# Shaping a minibinder against a DUF1491 protein

The binder covers a surface where beta strands, a helix and nearby loops meet, mixing hydrophobic patches with charged side chains. This surface belongs to the target, a DUF1491 domain-containing protein from Alphaproteobacteria.

Target sequence: MLHELKTEIWVGALIARAQIAGASAYVVKKGDLDVGSVIVKTASLNCPAELLVPSRNMSGDVIFVRFEPNQRLDGSVERSREFAIDQYIQKRIAQDRDLWVVEIEDKHGRNFLIEPVE

Starting design, a helical minibinder of 94 residues: MRERVEELRRRVEENPEDRKLAADFGGALAEYAAEAGSREARREAAEGIAYLADLIEEKGVDKIYALMTYRAGLRYLARATGDVELAREFLRRR

Predicted structure:
């Protein structure tokens, strides 16, 4: 990148990339236009839900990592991973009014982030 | 069993802002449909998830939470029952 984008613009670019590829993308929660943090949920009928949260690698570069919700370890039908992700999202929204939440629905489970996902 | 679903329905109606309770009700609907195995039960569960979303929105909790609950519930119904086309039909409504 030649310079850091305002969050609103970064989110618009993400949504545009998703829409061009034929996915659906929504702003679930609008945050601070300039410096708000962004978490990205992916979910579809074809792919299990995921939540991608910003972090930094050992070199200090911005990356995204997959959120791992608390899960019951047993033989039952997995209590919905998406419900657990949504509860976490609601907790983050309550804690951080500047937070953006974007949901992407793609049949192939793509997130359309240009940053590395680890 | 249907009795568990009806208990959760009453509790959600009394506390529509309780996010964990809403998830429990939506999950219970899907699990009941999976156990019953009939197309009628699957449609009843999808209708129940739609009712849950309407209740959340009508009671003024918020529209975004209602939509999230709706989508998560229908996706879980599809995974629990295997009925992807029914879930897709309902997802297209919202």
């Amino acid at each position: 990148m030649l310079h850091e984008l305002k969050t609103e613009i970064w989110v618009g670019a993400l949504i545009a990339r998703a829409q061009i590829a034929g996915a659906s993308a929504y702003v679930v929660k609008k945050g601070d236009l300039d410096v708000g943090s962004v978490i990205v949920k992916t979910a579809s009928l074809n792919c299990p839900a995921e939540l991608l949260v910003p972090s930094r690698n050992m070199s200090g570069d911005v990356i995204f990592v997959r959120f791992e919700p608390n899960q019951r370890l047993d033989g039952s039908v997995e209590r919905s991973r998406e419900f657990a992700i949504d509860q976490y999202i609601q907790k983050r929204i309550a804690q951080d009014r500047d937070l953006w939440v974007v949901e992407i629905e793609d049949k192939h489970g793509r997130n359309f982030l240009i940053e590395p996902v680890e | 069993m249907r009795e568990r679903v009806e208990e959760l329905r009453r509790r959600v109606e009394e506390n529509p802002e309780d996010r964990k309770l809403a998830a429990d009700f939506g999950g219970a609907l899907a699990e009941y449909a999976a156990e019953a195995g009939s197309r009628e039960a699957r449609r009843e569960a999808a209708e129940g998830i739609a009712y849950l979303a309407d209740l959340i929105e009508e009671k003024g909790v918020d529209k975004i939470y209602a939509l999230m609950t709706y989508r998560a519930g229908l996706r879980y119904l599809a995974r629990a029952t295997g009925d992807v086309e029914l879930a897709r039909e309902f997802l297209r409504r919202r």

Every structure and binding outcome here is computed rather than measured. Each step alters the parent sequence, the best design so far, which stays the same unless changes are explicitly carried forward. Target residues are marked as such, and all others are the binder's.

## Step 1: L74R/R79S

L74 has no steady target contact, while R79 hydrogen-bonds to the backbone of target S44 and C47. Does this variant improve binding?

Result: No, a large regression is predicted. Neither new residue holds the target. Serine is probably too short to reach the loop, though R74 may also contribute.

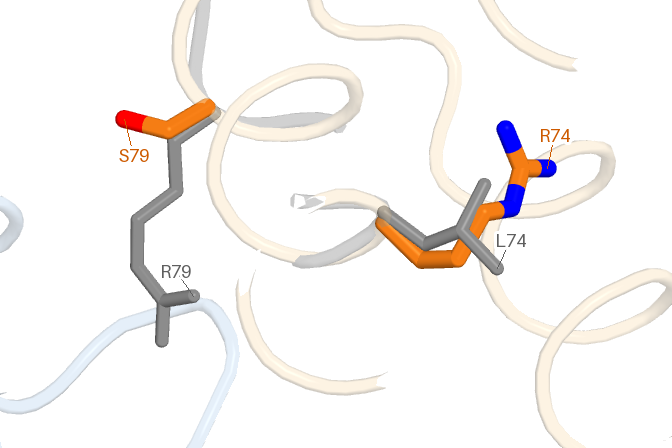
R79S and L74R, with old side chains gray and new ones orange; target residues, blue in other close-ups, are too distant to appear. Here and below, any dashes link polar atoms that lie close in one sampled model; the discussion ignores those that don't recur across predictions.

## Step 2: K20D/G73W

K20 grazes target Q87, and G73 grazes target F83. Do these changes make a weaker binder?

Result: Yes, a weaker binder is predicted. D20 remains marginal, and W73 lies against target R79. The contacts do not clearly explain the decline.

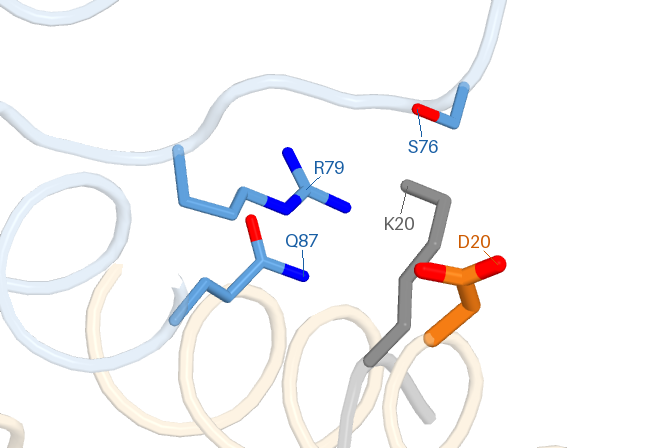
K20D with target S76, R79 and Q87.

## Step 3: M68R/R71Q/A72Y/R88F

M68 touches target D86 and I89, and R71 hydrogen-bonds to target Y26. A72 meets target E82 and F83, and R88 meets target L45. Will these changes improve, impair or maintain binding?

Result: They likely impair it greatly, and the prediction finds no reliable binding arrangement. Tyrosine may crowd the space alanine fits, but no single change can be blamed.

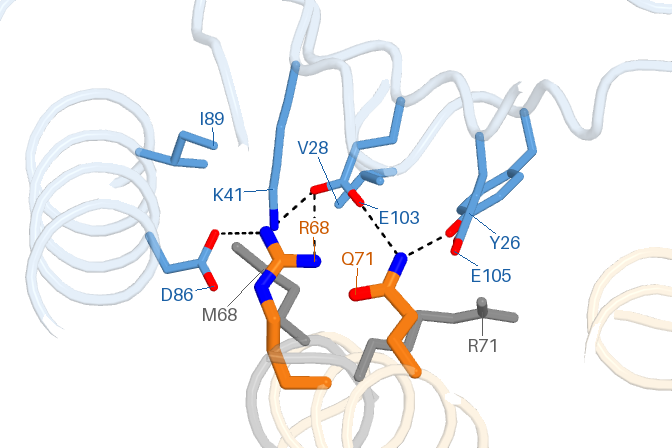
M68R and R71Q with target Y26, D86, I89 and E105.

## Step 4: A23M/R71I

A23 rests on target F83, while R71 lies against target Y26 and hydrogen-bonds to it. Does this pair bring stronger binding than the parent sequence?

Result: No, predicted binding weakens. The binder shifts, and M23 extends to target D86 and Q87. Isoleucine cannot supply arginine's hydrogen bond, a loss that may outweigh the added packing.

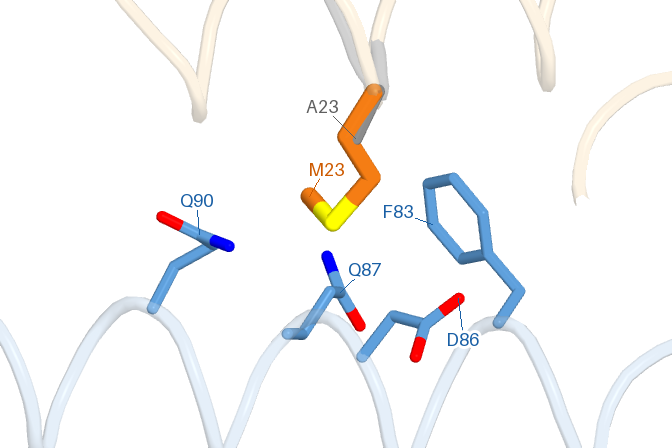
A23M with target F83, D86, Q87 and Q90.

## Step 5: G26Q/A78L/R79K/A87D

G26 brushes target F83, while A78 and A87 brush target L45. R79 bonds to the backbone of target S44 and C47. How do these changes affect recognition?

Result: Predicted recognition suffers badly. The binder shifts, L78 meets target L45, and K79 pairs with target E78, but Q26 and D87 hold nothing. Losing the backbone bonds and placing a charge near leucine are plausible costs.

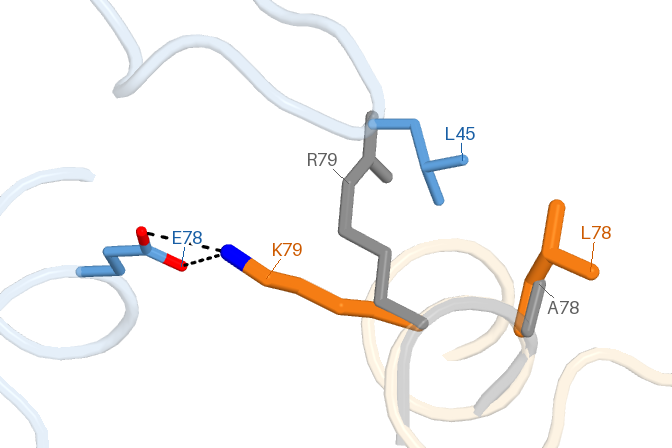
R79K and A78L with target L45 and E78.

## Step 6: L67N/T69V

Both residues sit in helix 4 without steady target contacts. Does this variant represent an improvement in binding?

Result: Yes, a predicted improvement, and both changes are carried forward. Neither new residue holds the target, but Y65 and the R19 backbone gain hydrogen bonds to target Q87. The benefit seems indirect, perhaps arising from how helix 4 settles.

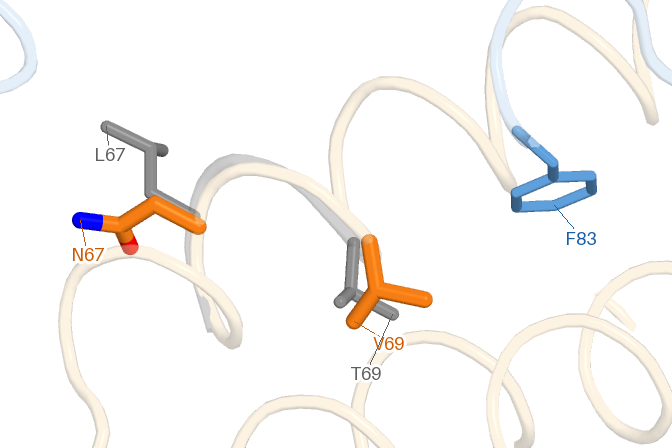
L67N and T69V with target F83.

## Step 7: A23Q/G48S/I64G/L74M

A23 touches target F83, and I64 touches target K29. G48 and L74 have no lasting target partners. Is this variant a weaker binder?

Result: Not weaker; it is predicted to be stronger, and all four changes are carried forward. Q23 lies across target F83, D86 and Q87, hydrogen-bonding to the backbone of the first. G64 only skims the target.

The binder shifts: R4 forms a salt bridge with target E78, E31 bonds to the backbone of target V77, and R19 trades target Q87 and Q90 for target I93. Glutamine's reach and polar tip may suit this helix, and glycine may allow the shift, but neither effect is isolated.

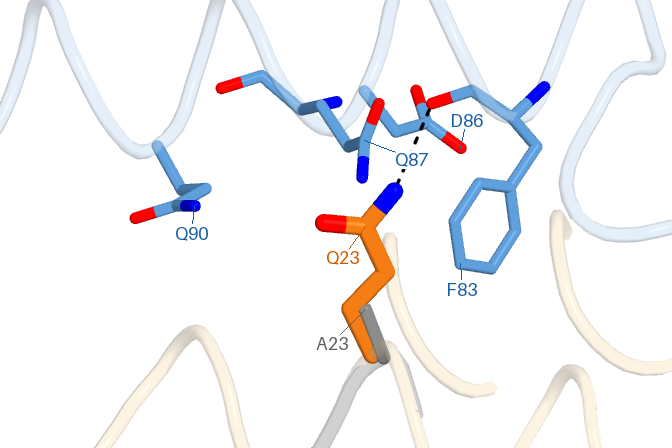
A23Q with target F83, D86, Q87 and Q90.

## Step 8: Q23Y/A30L

Q23 spans target F83, D86 and Q87, while A30 grazes target V77. Would you expect improved, impaired or maintained binding?

Result: Sharply impaired binding is expected. Y23 keeps only its packing against target F83, L30 holds nothing, and the R4 salt bridge disappears. A rigid ring probably cannot reproduce glutamine's hydrogen-bond geometry.

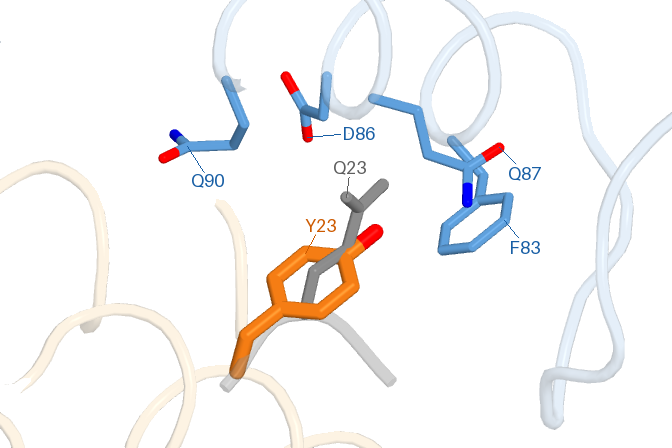
Q23Y with target F83, D86, Q87 and Q90.

## Step 9: G64A/A87I

G64 skims target Y26, V27 and V28, and A87 skims target L45. Do these changes bring about stronger binding?

Result: No, modelled binding weakens greatly. A64 presses on target Y26 and I87 stays peripheral, while R4, R19 and Q23 lose interactions. Even a methyl group at binder position 64 may disturb the fit, though I87 could share the blame.

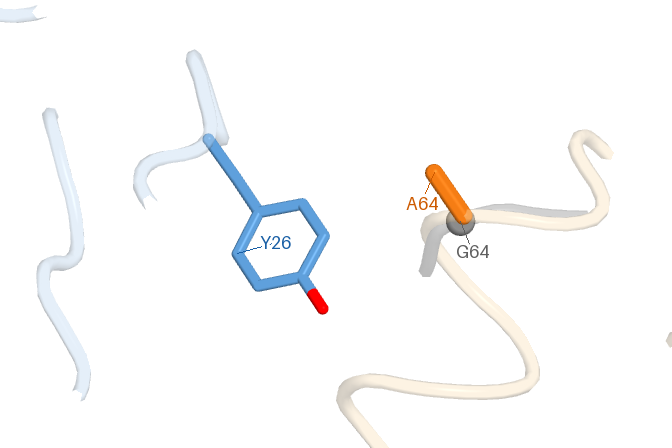
G64A with target Y26.

## Step 10: K20N/E31V

K20 grazes target Q90, while E31 touches target V77 and bonds to its backbone. What happens to recognition?

Result: Predicted recognition looks essentially the same, so the parent sequence stays. N20 remains marginal, and V31 contacts target V77 without the bond. Hydrophobic packing between the valines may compensate.

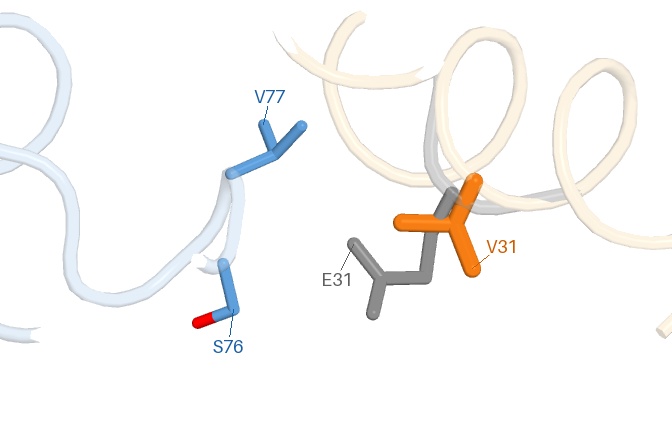
E31V with target S76 and V77.

## Step 11: E31M/G64R/Y65H/M68H

E31 bonds to target V77, and G64 skims the strand around target V27. Y65 shares a backbone hydrogen bond with target V28, and M68 contacts target Y26, V28 and I89. Is this variant an improvement?

Result: No, a predicted regression. M31 still touches target V77, and H68 bonds to target E103. However, H65 loses the backbone bond and R64 approaches target K30. A looser grip on the strand and charge repulsion may both contribute.

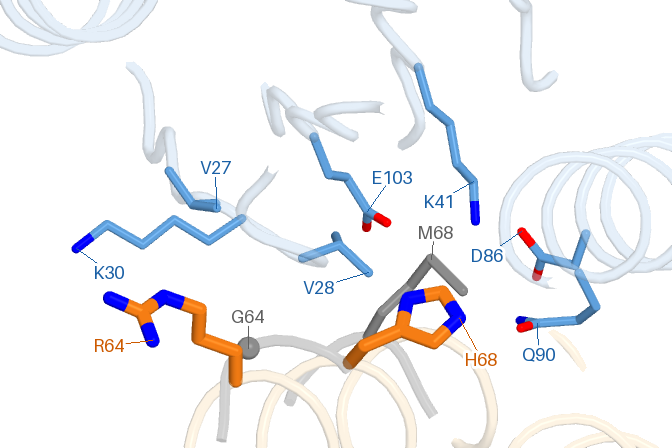
M68H and G64R with target V27, V28, K30 and E103.

## Step 12: Y76F/R79P

Y76 nestles among target V77, E82 and F83 and hydrogen-bonds to target D86. Binder R79 brushes target E82. Does this pair weaken the binder?

Result: Yes, computed binding is weaker. Neither new residue keeps a steady contact. Phenylalanine lacks the hydroxyl that probably anchors the ring, and proline may distort helix 4.

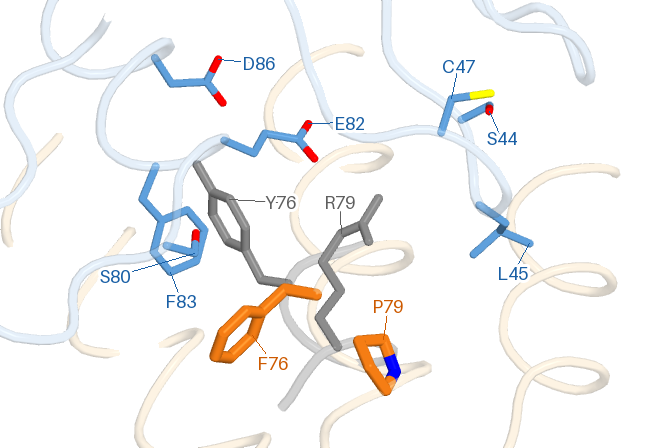
Y76F and R79P with target E82, F83 and D86.

## Step 13: D24F/E31Y/R75L/Y76R

D24 grazes target F83, E31 bonds to target V77, and Y76 bonds to target D86. R75 forms salt bridges with target E82, E103 and E105. Do these changes improve, impair or maintain binding?

Result: They are predicted to impair it. The binder docks differently: F24 meets target Q90 and I93, while Y31 and R76 engage target D86. L75 still packs but cannot offset the acidic cluster's charge, a likely cost.

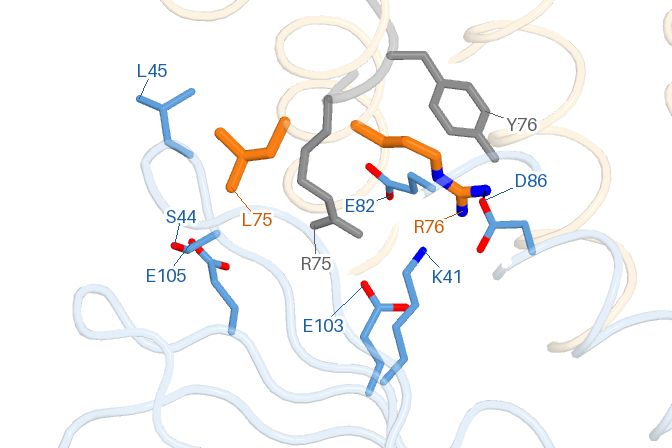
R75L and Y76R with target K41, E82, D86, E103 and E105.

## Step 14: R19M/Q23E/E31Y/R75V

R19 touches target I93, Q23 bonds to target F83, and E31 bonds to target V77. R75 bridges the target's three clustered glutamates. Does this variant bind more strongly than the parent sequence?

Result: No, predicted binding is far weaker, with no dependable placement of the binder. Removing two positive charges and adding a negative one probably suits this acidic surface poorly.

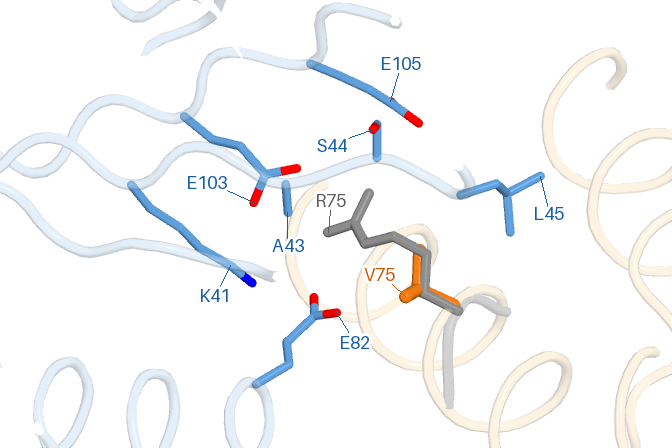
R75V, laid onto the parent's pose, with target L45, E82, E103 and E105.

## Step 15: G27A/Y65K/A72L/R79K

Y65 holds target V28 and I93. G27 lightly touches target V77 and F83, while A72 and R79 both graze target E82. How is recognition affected?

Result: Modelled recognition suffers. A27 meets target F83, L72 meets target E82 and D86, and K79 reaches target G75. K65 loses tyrosine's packing and backbone bond, which may outweigh those gains.

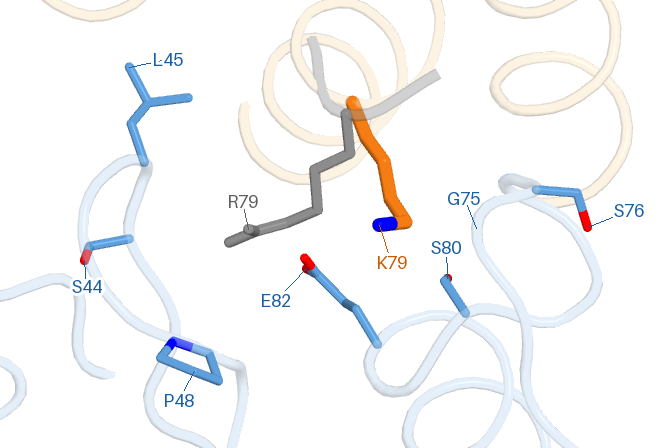
R79K with target G75, S76 and E82.

## Step 16: Q23I/N67W/R71F/R75K

Q23 bonds to target F83, and N67 and R71 rest on target Y26. R71 also pairs with target E105, part of the acidic cluster that R75 engages. Does this variant improve binding?

Result: No, a large predicted regression. K75 keeps the salt bridges, and both new rings meet target Y26. Yet I23 loses the hydrogen bond, F71 loses the charge pairing, and Y65 releases target V28 and I93. Hydrophobic bulk seems a poor substitute for these interactions.

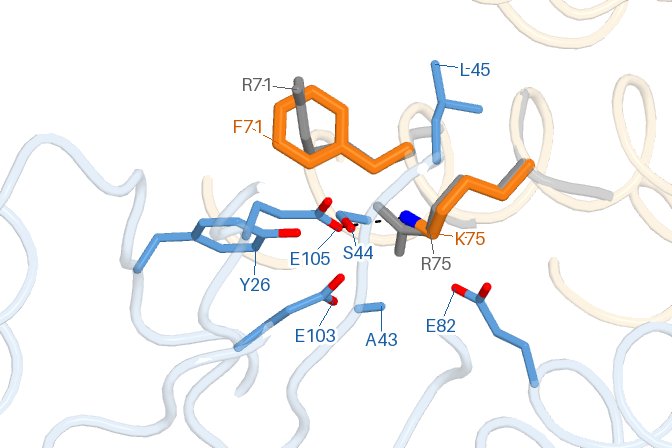
R75K and R71F with target Y26, E82, E103 and E105.

## Step 17: Q23R/E31A/G64D/M68E

Q23 bonds to target F83, and E31 bonds to target V77. G64 skims the target strand, while M68 lies on target V28 and I89. Do these changes make a weaker binder?

Result: Yes, a much weaker one is predicted. R23 pairs with target D86 but nears target K41, and E68 nears target E103. A31 loses contact, D64 only grazes target Y26, and Y65 releases target V28. Repulsion between like charges plausibly adds to these losses.

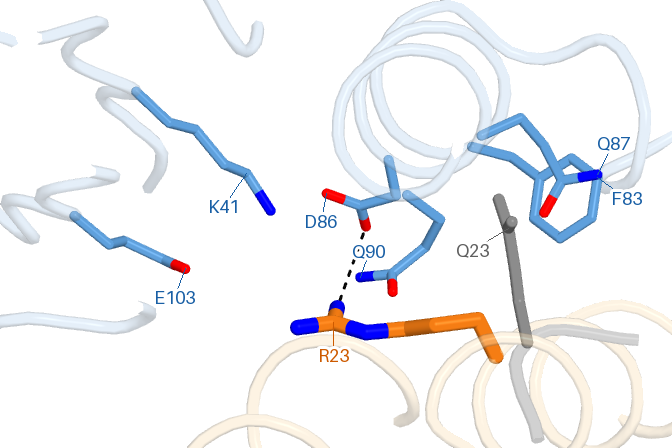
Q23R with target K41, F83 and D86.

## The final design and what this target wants

The best design comes from step 7 and carries A23Q/G48S/I64G/L67N/T69V/L74M. It is predicted to bind far better than the start, with a confidently modelled interface.

Final sequence: MRERVEELRRRVEENPEDRKLAQDFGGALAEYAAEAGSREARREAAESIAYLADLIEEKGVDKGYANMVYRAGMRYLARATGDVELAREFLRRR

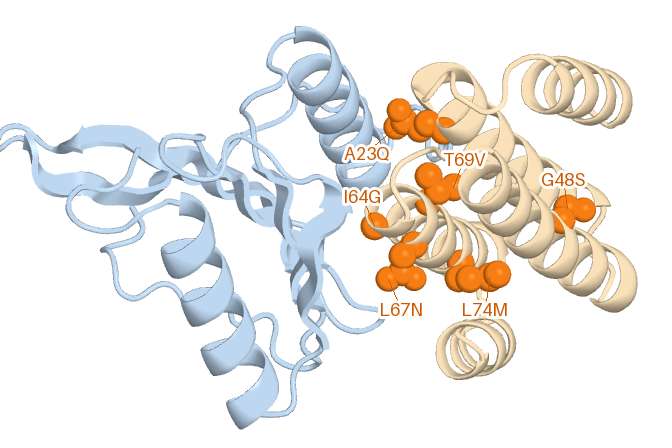
The final complex, with the target pale blue, the binder pale orange and side chains that differ from the start as orange spheres.

The predictions favor an interface built on binder helix 4. R75 supplies positive charge to target E82, E103 and E105, while R71 combines packing on target Y26 with a salt bridge. Y65 and M68 cover target V28, I89 and I93 with aromatic and flexible hydrophobic side chains, and their backbones bond to the strand. Y76 offers a ring to target F83 and a hydroxyl to target D86.

On helix 2, the predictions favor a neutral hydrogen-bond donor, glutamine, at position 23, while position 31 accepts glutamate or valine. At the edges, R4 pairs with target E78, R19 touches target I93, and R88 and L91 cover target L45.

They disfavor losing the charge at binder positions 71 and 75, enlarging G64, putting charge at position 68, and adding bulk at the expense of hydrogen bonds. Because every step combines changes, each of these preferences remains an inference.